# Changes to a minibinder against ribonuclease VapC

Target, ribonuclease VapC from Arcanobacterium: MKYLLDTNVISALRRPEKNQSVFDWAKNIPPEDTYICSLTAAEIGRGIKAIAAKDELQARVLTQWFEGQVLPAFSGRILSFDLDAALIFRNFEVPAKAPIDDAYIAAIAQAHGLTVVSRNTKHFLPLGIDVVSP

Starting minibinder, 64 residues: MSKKKRQFIYQFFLVNGRDDEESVKFFRKKVKEEGISKSDVKEVLDENPYLKEQNQEFLKKFFQ

In silico complex, binder last:
């Protein structure tokens, strides 16, 4: 089974002592069966930029983590929002039934036959896609 | 070394971006729970030079 990790799951793995269920789930999954999407990269990058205004040293640490470790680790497994995903996304009833950002992730996952991994599965269930909690 | 232990070590260092005492203490606890030795950790990292380089400060503390 192959998985699309949402942004919250990737961020949680940086602090495994605070997120042990996520780490315990991830340690049993072959790395080649895990994916992220380009929207996760954008979301994390925007979050780091917001942190930089308050804590430049932490933003630099997070940038090194994401760009120096996470992005290389998922090389070849970072998925874009393309036309196939867009034709799925257009059928989602958003924002009425789910957050629109989660619907973008769900559309990419469904276009590639992936199961979404999220700590907020209630955000994905109304979209009728495969989702699991770590 | 089993495939499960190899995956555990690889997955931790793949996304690890920290070298503080809390992170090192957490990993020590987890490797003990999984029956993973320091030589197992060294073996995986020797096989993966990129991960070894990216976690250099963590590993200095872990192998002390």
């Amino acid at each position: 089974m192959k998985y699309l990790l949402d942004t919250n799951v990737i961020s949680a793995l940086r602090r495994p002592e605070k997120n042990q269920s996520v780490f315990d789930w991830a340690k049993n999954i072959p790395p080649e069966d895990t994916y992220i999407c380009s929207l996760t990269a954008a979301e994390i990058g925007r979050g780091i930029k917001a942190i930089a205004a308050k804590d430049e040293l932490q933003a630099r640490v997070l940038t090194q983590w994401f760009e120096g470790q996470v992005l290389p680790a998922f090389s070849g497994r970072i998925l874009s929002f393309d036309l196939d995903a867009a034709l799925i996304f257009r059928n989602f009833e958003v924002p009425a039934k789910a957050p629109i950002d989660d619907a973008y992730i769900a559309a990419i996952a469904q276009a590639h036959g992936l199961t979404v991994v999220s700590r907020n599965t209630k955000h994905f269930l109304p979209l009728g896609i495969d989702v699991v909690s770590p | 070394m089993s495939k499960k232990k190899r995956q555990f070590i690889y997955q931790f260092f793949l996304v690890n971006g920290r070298d503080d005492e809390e992170s090192v203490k957490f990993f020590r606890k987890k490797v003990k729970e999984e029956g993973i030795s320091k030589s197992d950790v060294k073996e995986v990292l020797d096989e993966n030079p990129y991960l070894k380089e990216q976690n250099q400060e963590f590993l200095k503390k872990f192998f002390q």

The site on the target was mostly helical. It included the nonpolar Ile10, Leu13, Phe23, Trp65 and Phe74, the loop residues Pro16 and Pro31, and polar or charged residues such as Gln20, Asp24, Lys27 and Gln69. The starting binder had no reliable placement on the target.

All structures and binding effects here came from modelling and were not measured. Each step altered the best design so far, called the parent sequence.

## Step 1: Lys30 to Met

Changing Lys30 to Met in binder helix 2 was predicted to be neutral. Trading a positive charge for a flexible nonpolar side chain left the binder's placement uncertain, and the change was dropped.

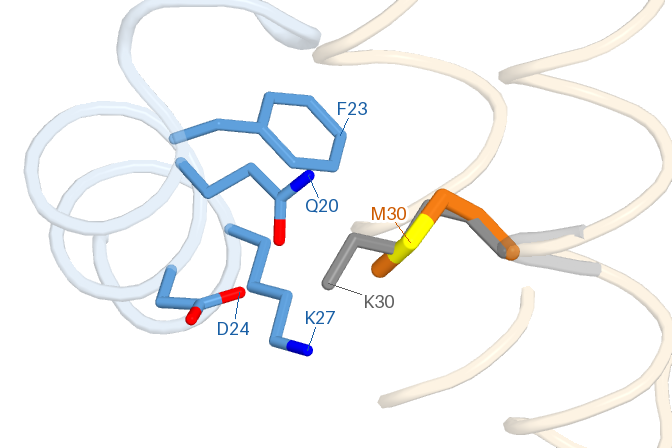
Lys30 to Met, with the old side chain gray, the new one orange, and target Gln20, Phe23, Asp24 and Lys27 blue. In every panel, a dashed line is a polar contact in that particular model; a bond that most other predictions lack is treated as absent in the text.

## Step 2: Gln11 to Ile and Gln54 to Asn

Gln11 to Ile in helix 1, with Gln54 to Asn in helix 4, scored about level with the parent sequence. In this model, Ile11 lay against target Ala26 and Lys27, while Asn54 touched target Gln69 and hydrogen-bonded to the Gly68 backbone. These contacts brought no clear advantage, and neither change was kept.

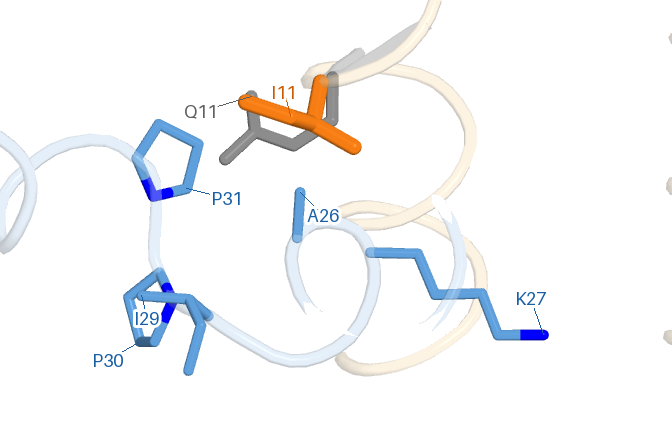
Gln11 to Ile, with target Ala26, Lys27 and Pro31.

## Step 3: Arg18 to Leu and Lys30 to Tyr

For Arg18 to Leu in a loop and Lys30 to Tyr in helix 2, the predicted effect was negative. Both removed positive charges, but neither design could be placed reliably, so contacts offered no explanation. The pair was discarded.

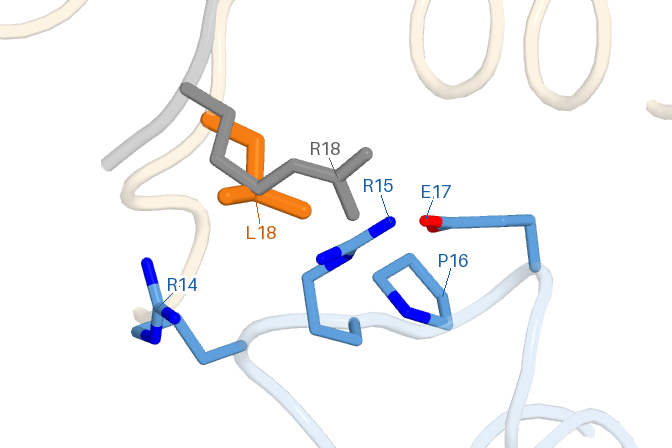
Arg18 to Leu, with target Arg14, Arg15, Pro16 and Glu17.

## Step 4: Val15 to Tyr and Asp19 to Pro

Val15 to Tyr in helix 1 and Asp19 to Pro in the following loop were together predicted to be strongly beneficial. The binder now had a defined position, with Tyr15 against target Ile10, Leu13 and Phe74 and its backbone hydrogen-bonded to target Trp65. The large ring plausibly filled nonpolar space beyond valine's reach.

Pro19 made no consistent target contact but may have stiffened the loop, so the credit could not be divided. Both changes entered the parent sequence.

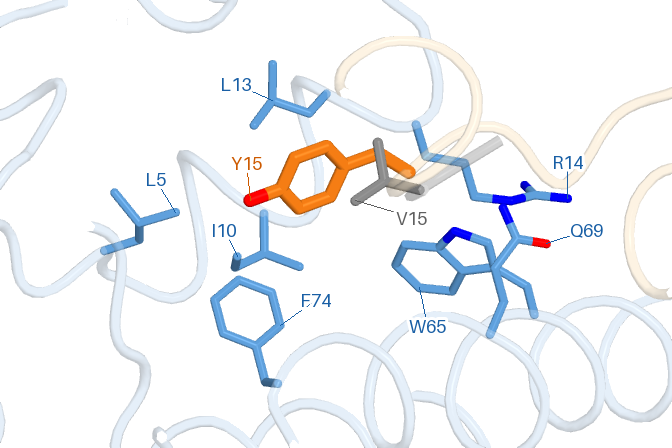
Val15 to Tyr, with target Ile10, Leu13, Trp65 and Phe74.

## Step 5: Tyr15 to His

Tyr15 to His scored far below the parent sequence. Histidine kept the contacts with target Leu13, Phe74 and Trp65 but lost Ile10. The backbones of binder Leu14 and Asn16 also lost their hydrogen bonds to target Gln69, although binder Asn55 gained one. A smaller, more polar ring probably suited this hydrophobic patch less well, and Tyr15 stayed.

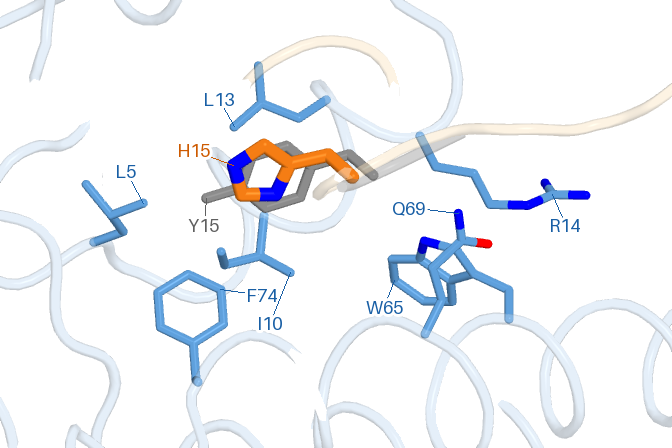
Tyr15 to His, with target Ile10, Leu13, Gln69 and Phe74.

## Step 6: Gln7 to Glu and Phe12 to Leu

Combining Gln7 to Glu with Phe12 to Leu, both in helix 1, was predicted to be severely damaging. Gln7 had rested on target Pro31, and Phe12 on target Pro16 and Phe23. The binder now sat differently, with Glu7 forming a salt bridge to target Arg77 and Leu12 lacking a stable partner. The new charge, the lost ring or both may have caused the shift. Neither change was retained.

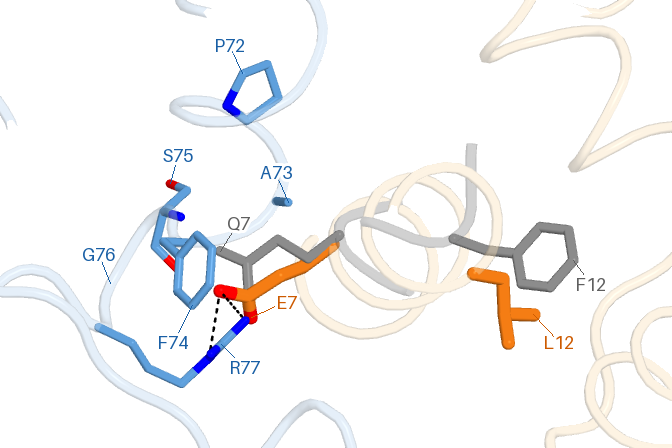
Gln7 to Glu and Phe12 to Leu, with the old binder overlaid on the new pose beside target Pro72, Phe74 and Arg77.

## Step 7: Gln7 to Met

On its own, Gln7 to Met was predicted to be deleterious. Where glutamine had packed against target Pro31, methionine only grazed that residue and its neighbours. Hydrogen bonds from binder Leu14 to target Gln69 and from binder Gln54 to target Gln64 also disappeared. A polar amide may better suit the backbone of this target loop, and Gln7 remained.

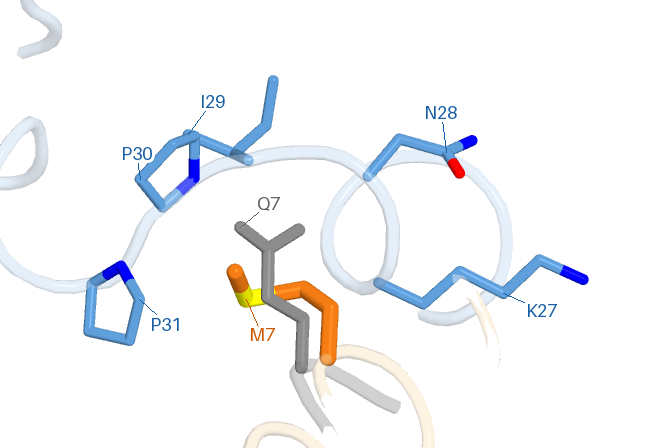
Gln7 to Met, with target Lys27, Ile29, Pro30 and Pro31.

## Step 8: Tyr15 to Ser

The predicted effect of Tyr15 to Ser was strongly negative. Tyrosine had contacted target Ile10, Leu13 and Phe74, whereas the serine variant could not be positioned with confidence. Serine's hydroxyl was apparently no substitute for a large ring, and the change was rejected.

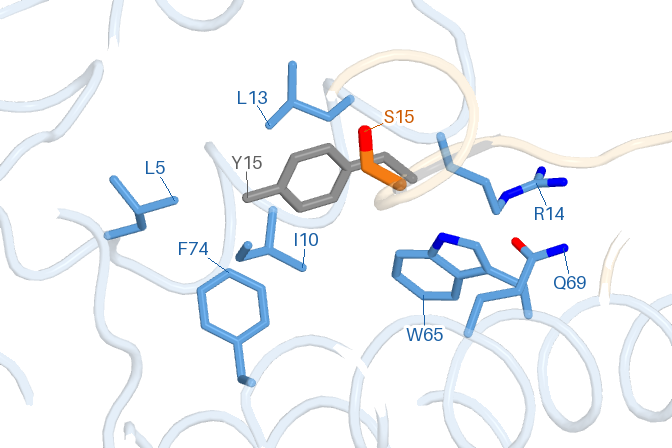
Tyr15 to Ser, with target Ile10, Leu13, Trp65 and Phe74.

## Step 9: Gln11 to Ile and Lys29 to Arg

Gln11 to Ile, paired with Lys29 to Arg in helix 2, scored far above the parent sequence. Ile11 gave up glutamine's hydrogen bonds to the target backbone at Ala26 and Ile29, kept its packing against Ala26 and Lys27, and reached Pro31. Binder Gln7 now bonded to the target Ile29 backbone. Arg29 brushed target Gln20, where lysine had made no lasting contact.

Better nonpolar packing was a plausible reason, though neither change was isolated. Ile11 had also appeared in the neutral step 2, so its value may depend on the surrounding sequence. Both changes were carried forward.

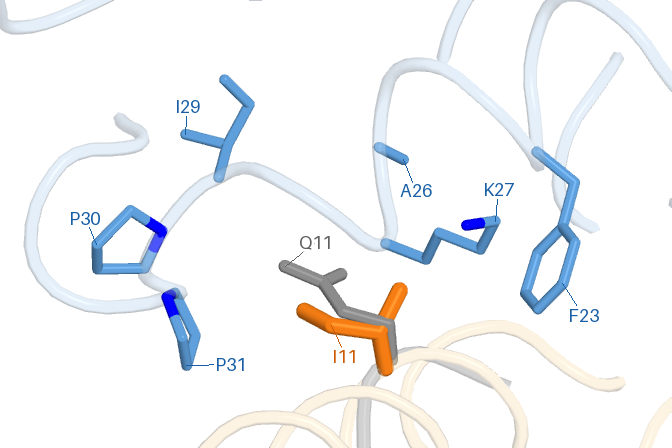
Gln11 to Ile, with target Phe23, Ala26, Lys27 and Pro31.

## Step 10: Phe13 to Tyr

Phe13 to Tyr in helix 1 was predicted to be highly deleterious. Phe13 had bonded to target Gln69 through its backbone, and with tyrosine the binder lost its defined placement. That backbone contact did not explain the result, though the added hydroxyl may have disturbed packing around the helix. Phe13 was kept.

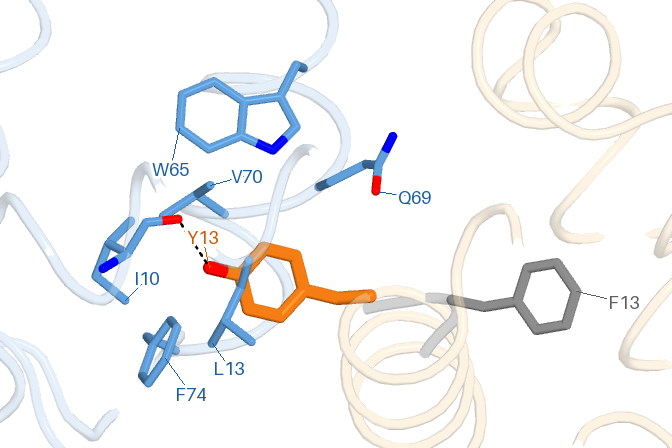
Phe13 to Tyr, with target Trp65, Gln69, Val70 and Phe74.

## Step 11: Tyr50 to His

In helix 4, Tyr50 to His was predicted to be tolerated. Histidine preserved the hydrogen bond to the target Gly68 backbone but lost the one to Gln69, along with packing against Gly68, Gln69 and Pro72. Those extra contacts seemed to matter little. With no gain, the parent sequence stood.

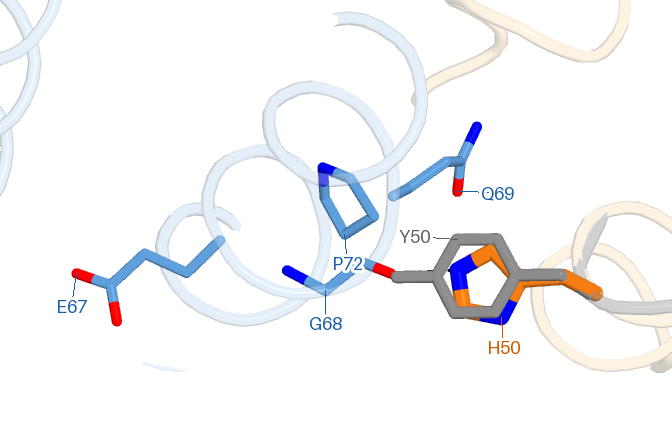
Tyr50 to His, with target Gly68, Gln69 and Pro72.

## Step 12: Tyr15 to Phe and Arg29 to Ser

Together, Tyr15 to Phe and Arg29 to Ser scored below the parent sequence. Phe15 kept tyrosine's contacts and added target Ile10 and Val70, while Ser29 lost the light touch on target Gln20. Hydrogen bonds from binder Gln7 and Gly17 to the target backbone vanished, although binder Arg18 gained one. Broader packing at position 15 thus did not ensure improvement. Either change could have been responsible, and both were dropped.

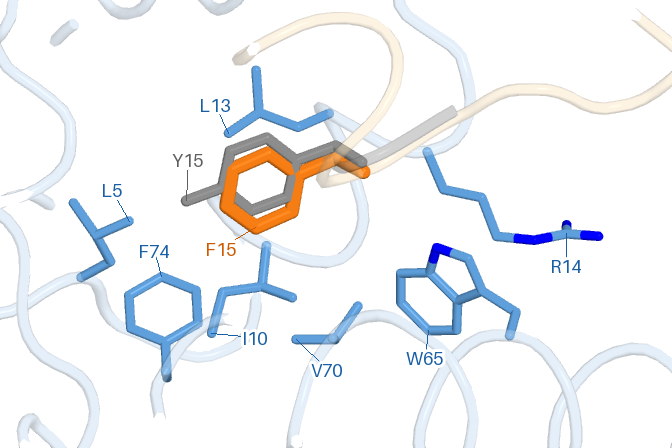
Tyr15 to Phe, with target Ile10, Leu13, Val70 and Phe74.

## Step 13: Lys30 to Arg

Lys30 to Arg was predicted to be advantageous. Like lysine, arginine lay against target Phe23 and formed a salt bridge with Asp24, though it also approached the positive target Lys27. Binder Arg29 gained a hydrogen bond to target Gln20, and binder Arg18 settled against target Arg14. The broad, flat guanidinium group may have suited the adjacent ring and carboxylate well enough to outweigh any repulsion. Arg30 joined the parent sequence.

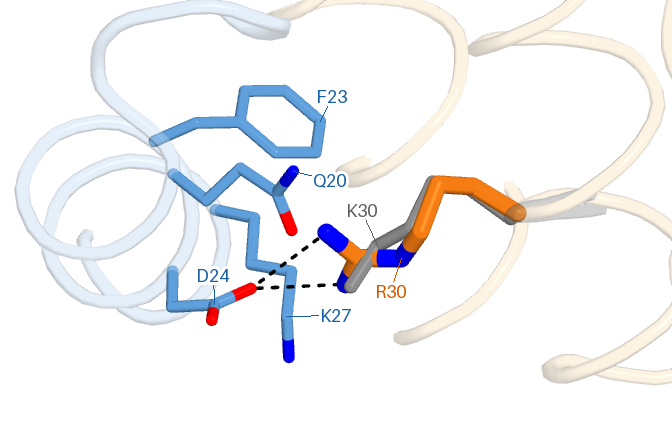
Lys30 to Arg, with target Gln20, Phe23, Asp24 and Lys27.

## Step 14: Ser2 to Thr and Asn16 to Ile

The loop changes Ser2 to Thr and Asn16 to Ile were predicted to be neutral. Position 2 had no regular target partner in either form. Ile16 added packing against target Pro16 and kept the bond to target Gln69, which used the binder's backbone and so probably depended little on the side chain. Neither change was adopted.

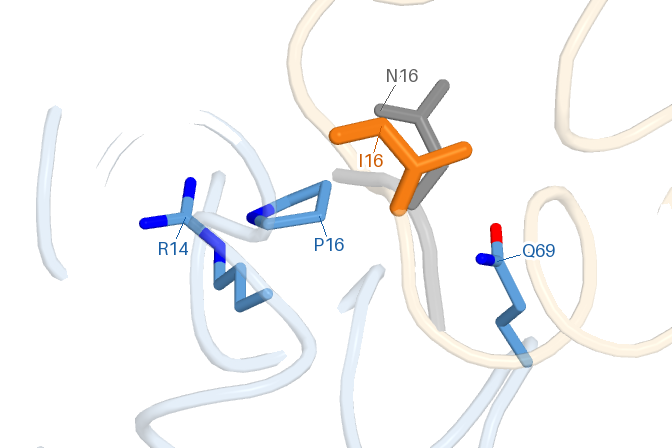
Asn16 to Ile, with target Arg14, Pro16 and Gln69.

## Step 15: Ile36 to Val and Phe63 to Asn

With Ile36 to Val in a loop and Phe63 to Asn in helix 4, the design scored about the same as the parent sequence. Neither position engaged the target consistently before or after. Shifts elsewhere may have balanced out, as target Lys27 gained a salt bridge with binder Glu34 but lost contact with binder Phe8. The pair was set aside.

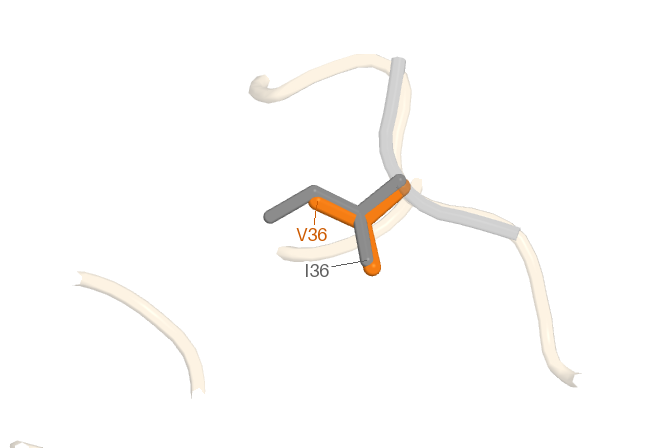
Ile36 to Val, with no target residue near enough to be drawn.

## Step 16: Phe13 to Gln and Tyr50 to Phe

Phe13 to Gln with Tyr50 to Phe had a strongly negative predicted effect. The binder adopted another pose, in which Gln13 packed against target Gln69 without the former backbone bond. Phe50 met target Gln64 in place of Gly68 and Pro72, and lacked the hydrogen bond to Gly68 that tyrosine and histidine had both made. Losing either the ring at 13 or the donor at 50 could have mattered, and neither change was kept.

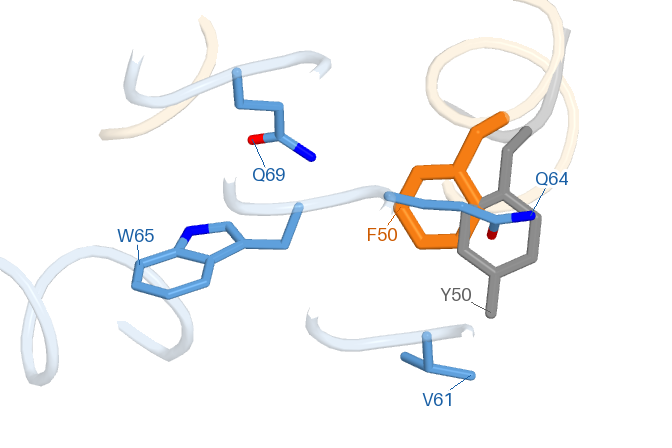
Tyr50 to Phe, with the old binder overlaid on the new pose beside target Gln64, Trp65 and Gln69.

## The final design

The best design came from step 13 and carried Gln11 to Ile, Val15 to Tyr, Asp19 to Pro, Lys29 to Arg and Lys30 to Arg. It scored far above the start, with a confidently predicted interface.

Final sequence: MSKKKRQFIYIFFLYNGRPDEESVKFFRRRVKEEGISKSDVKEVLDENPYLKEQNQEFLKKFFQ

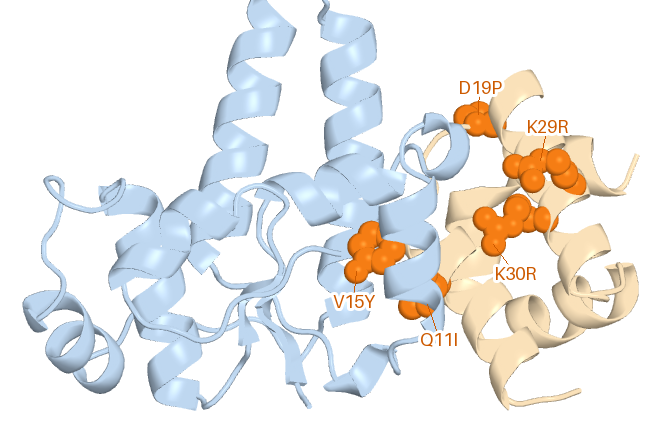
The final complex, with the target pale blue, the binder pale orange and the side chains that differ from the start as orange spheres.

## What this target wants from a binder

The predictions favored a nonpolar face on binder helix 1. This meant a large aromatic side chain at position 15 against target Leu13 and Phe74, Ile11 against target Phe23, Ala26, Lys27 and Pro31, and Phe12 against target Pro16 and Phe23. Binder Phe8 and, from helix 2, Phe26 also covered target Phe23 but were never varied.

Around that face, they favored polar partners: Gln7 for the target backbone at Lys27 and Ile29, Arg30 for target Asp24, Arg29 for target Gln20, and probably a hydrogen-bond donor at 50 for target Gly68. Support for Ile11, Phe12, Arg29 and the loop residue Pro19 came only from paired changes.

The predictions disfavored smaller polar residues at binder position 15, methionine at 7 and tyrosine at 13. They also counselled caution with Glu7, Leu12, Gln13 and Phe50, which appeared in low-scoring pairs that moved the binder to a different pose.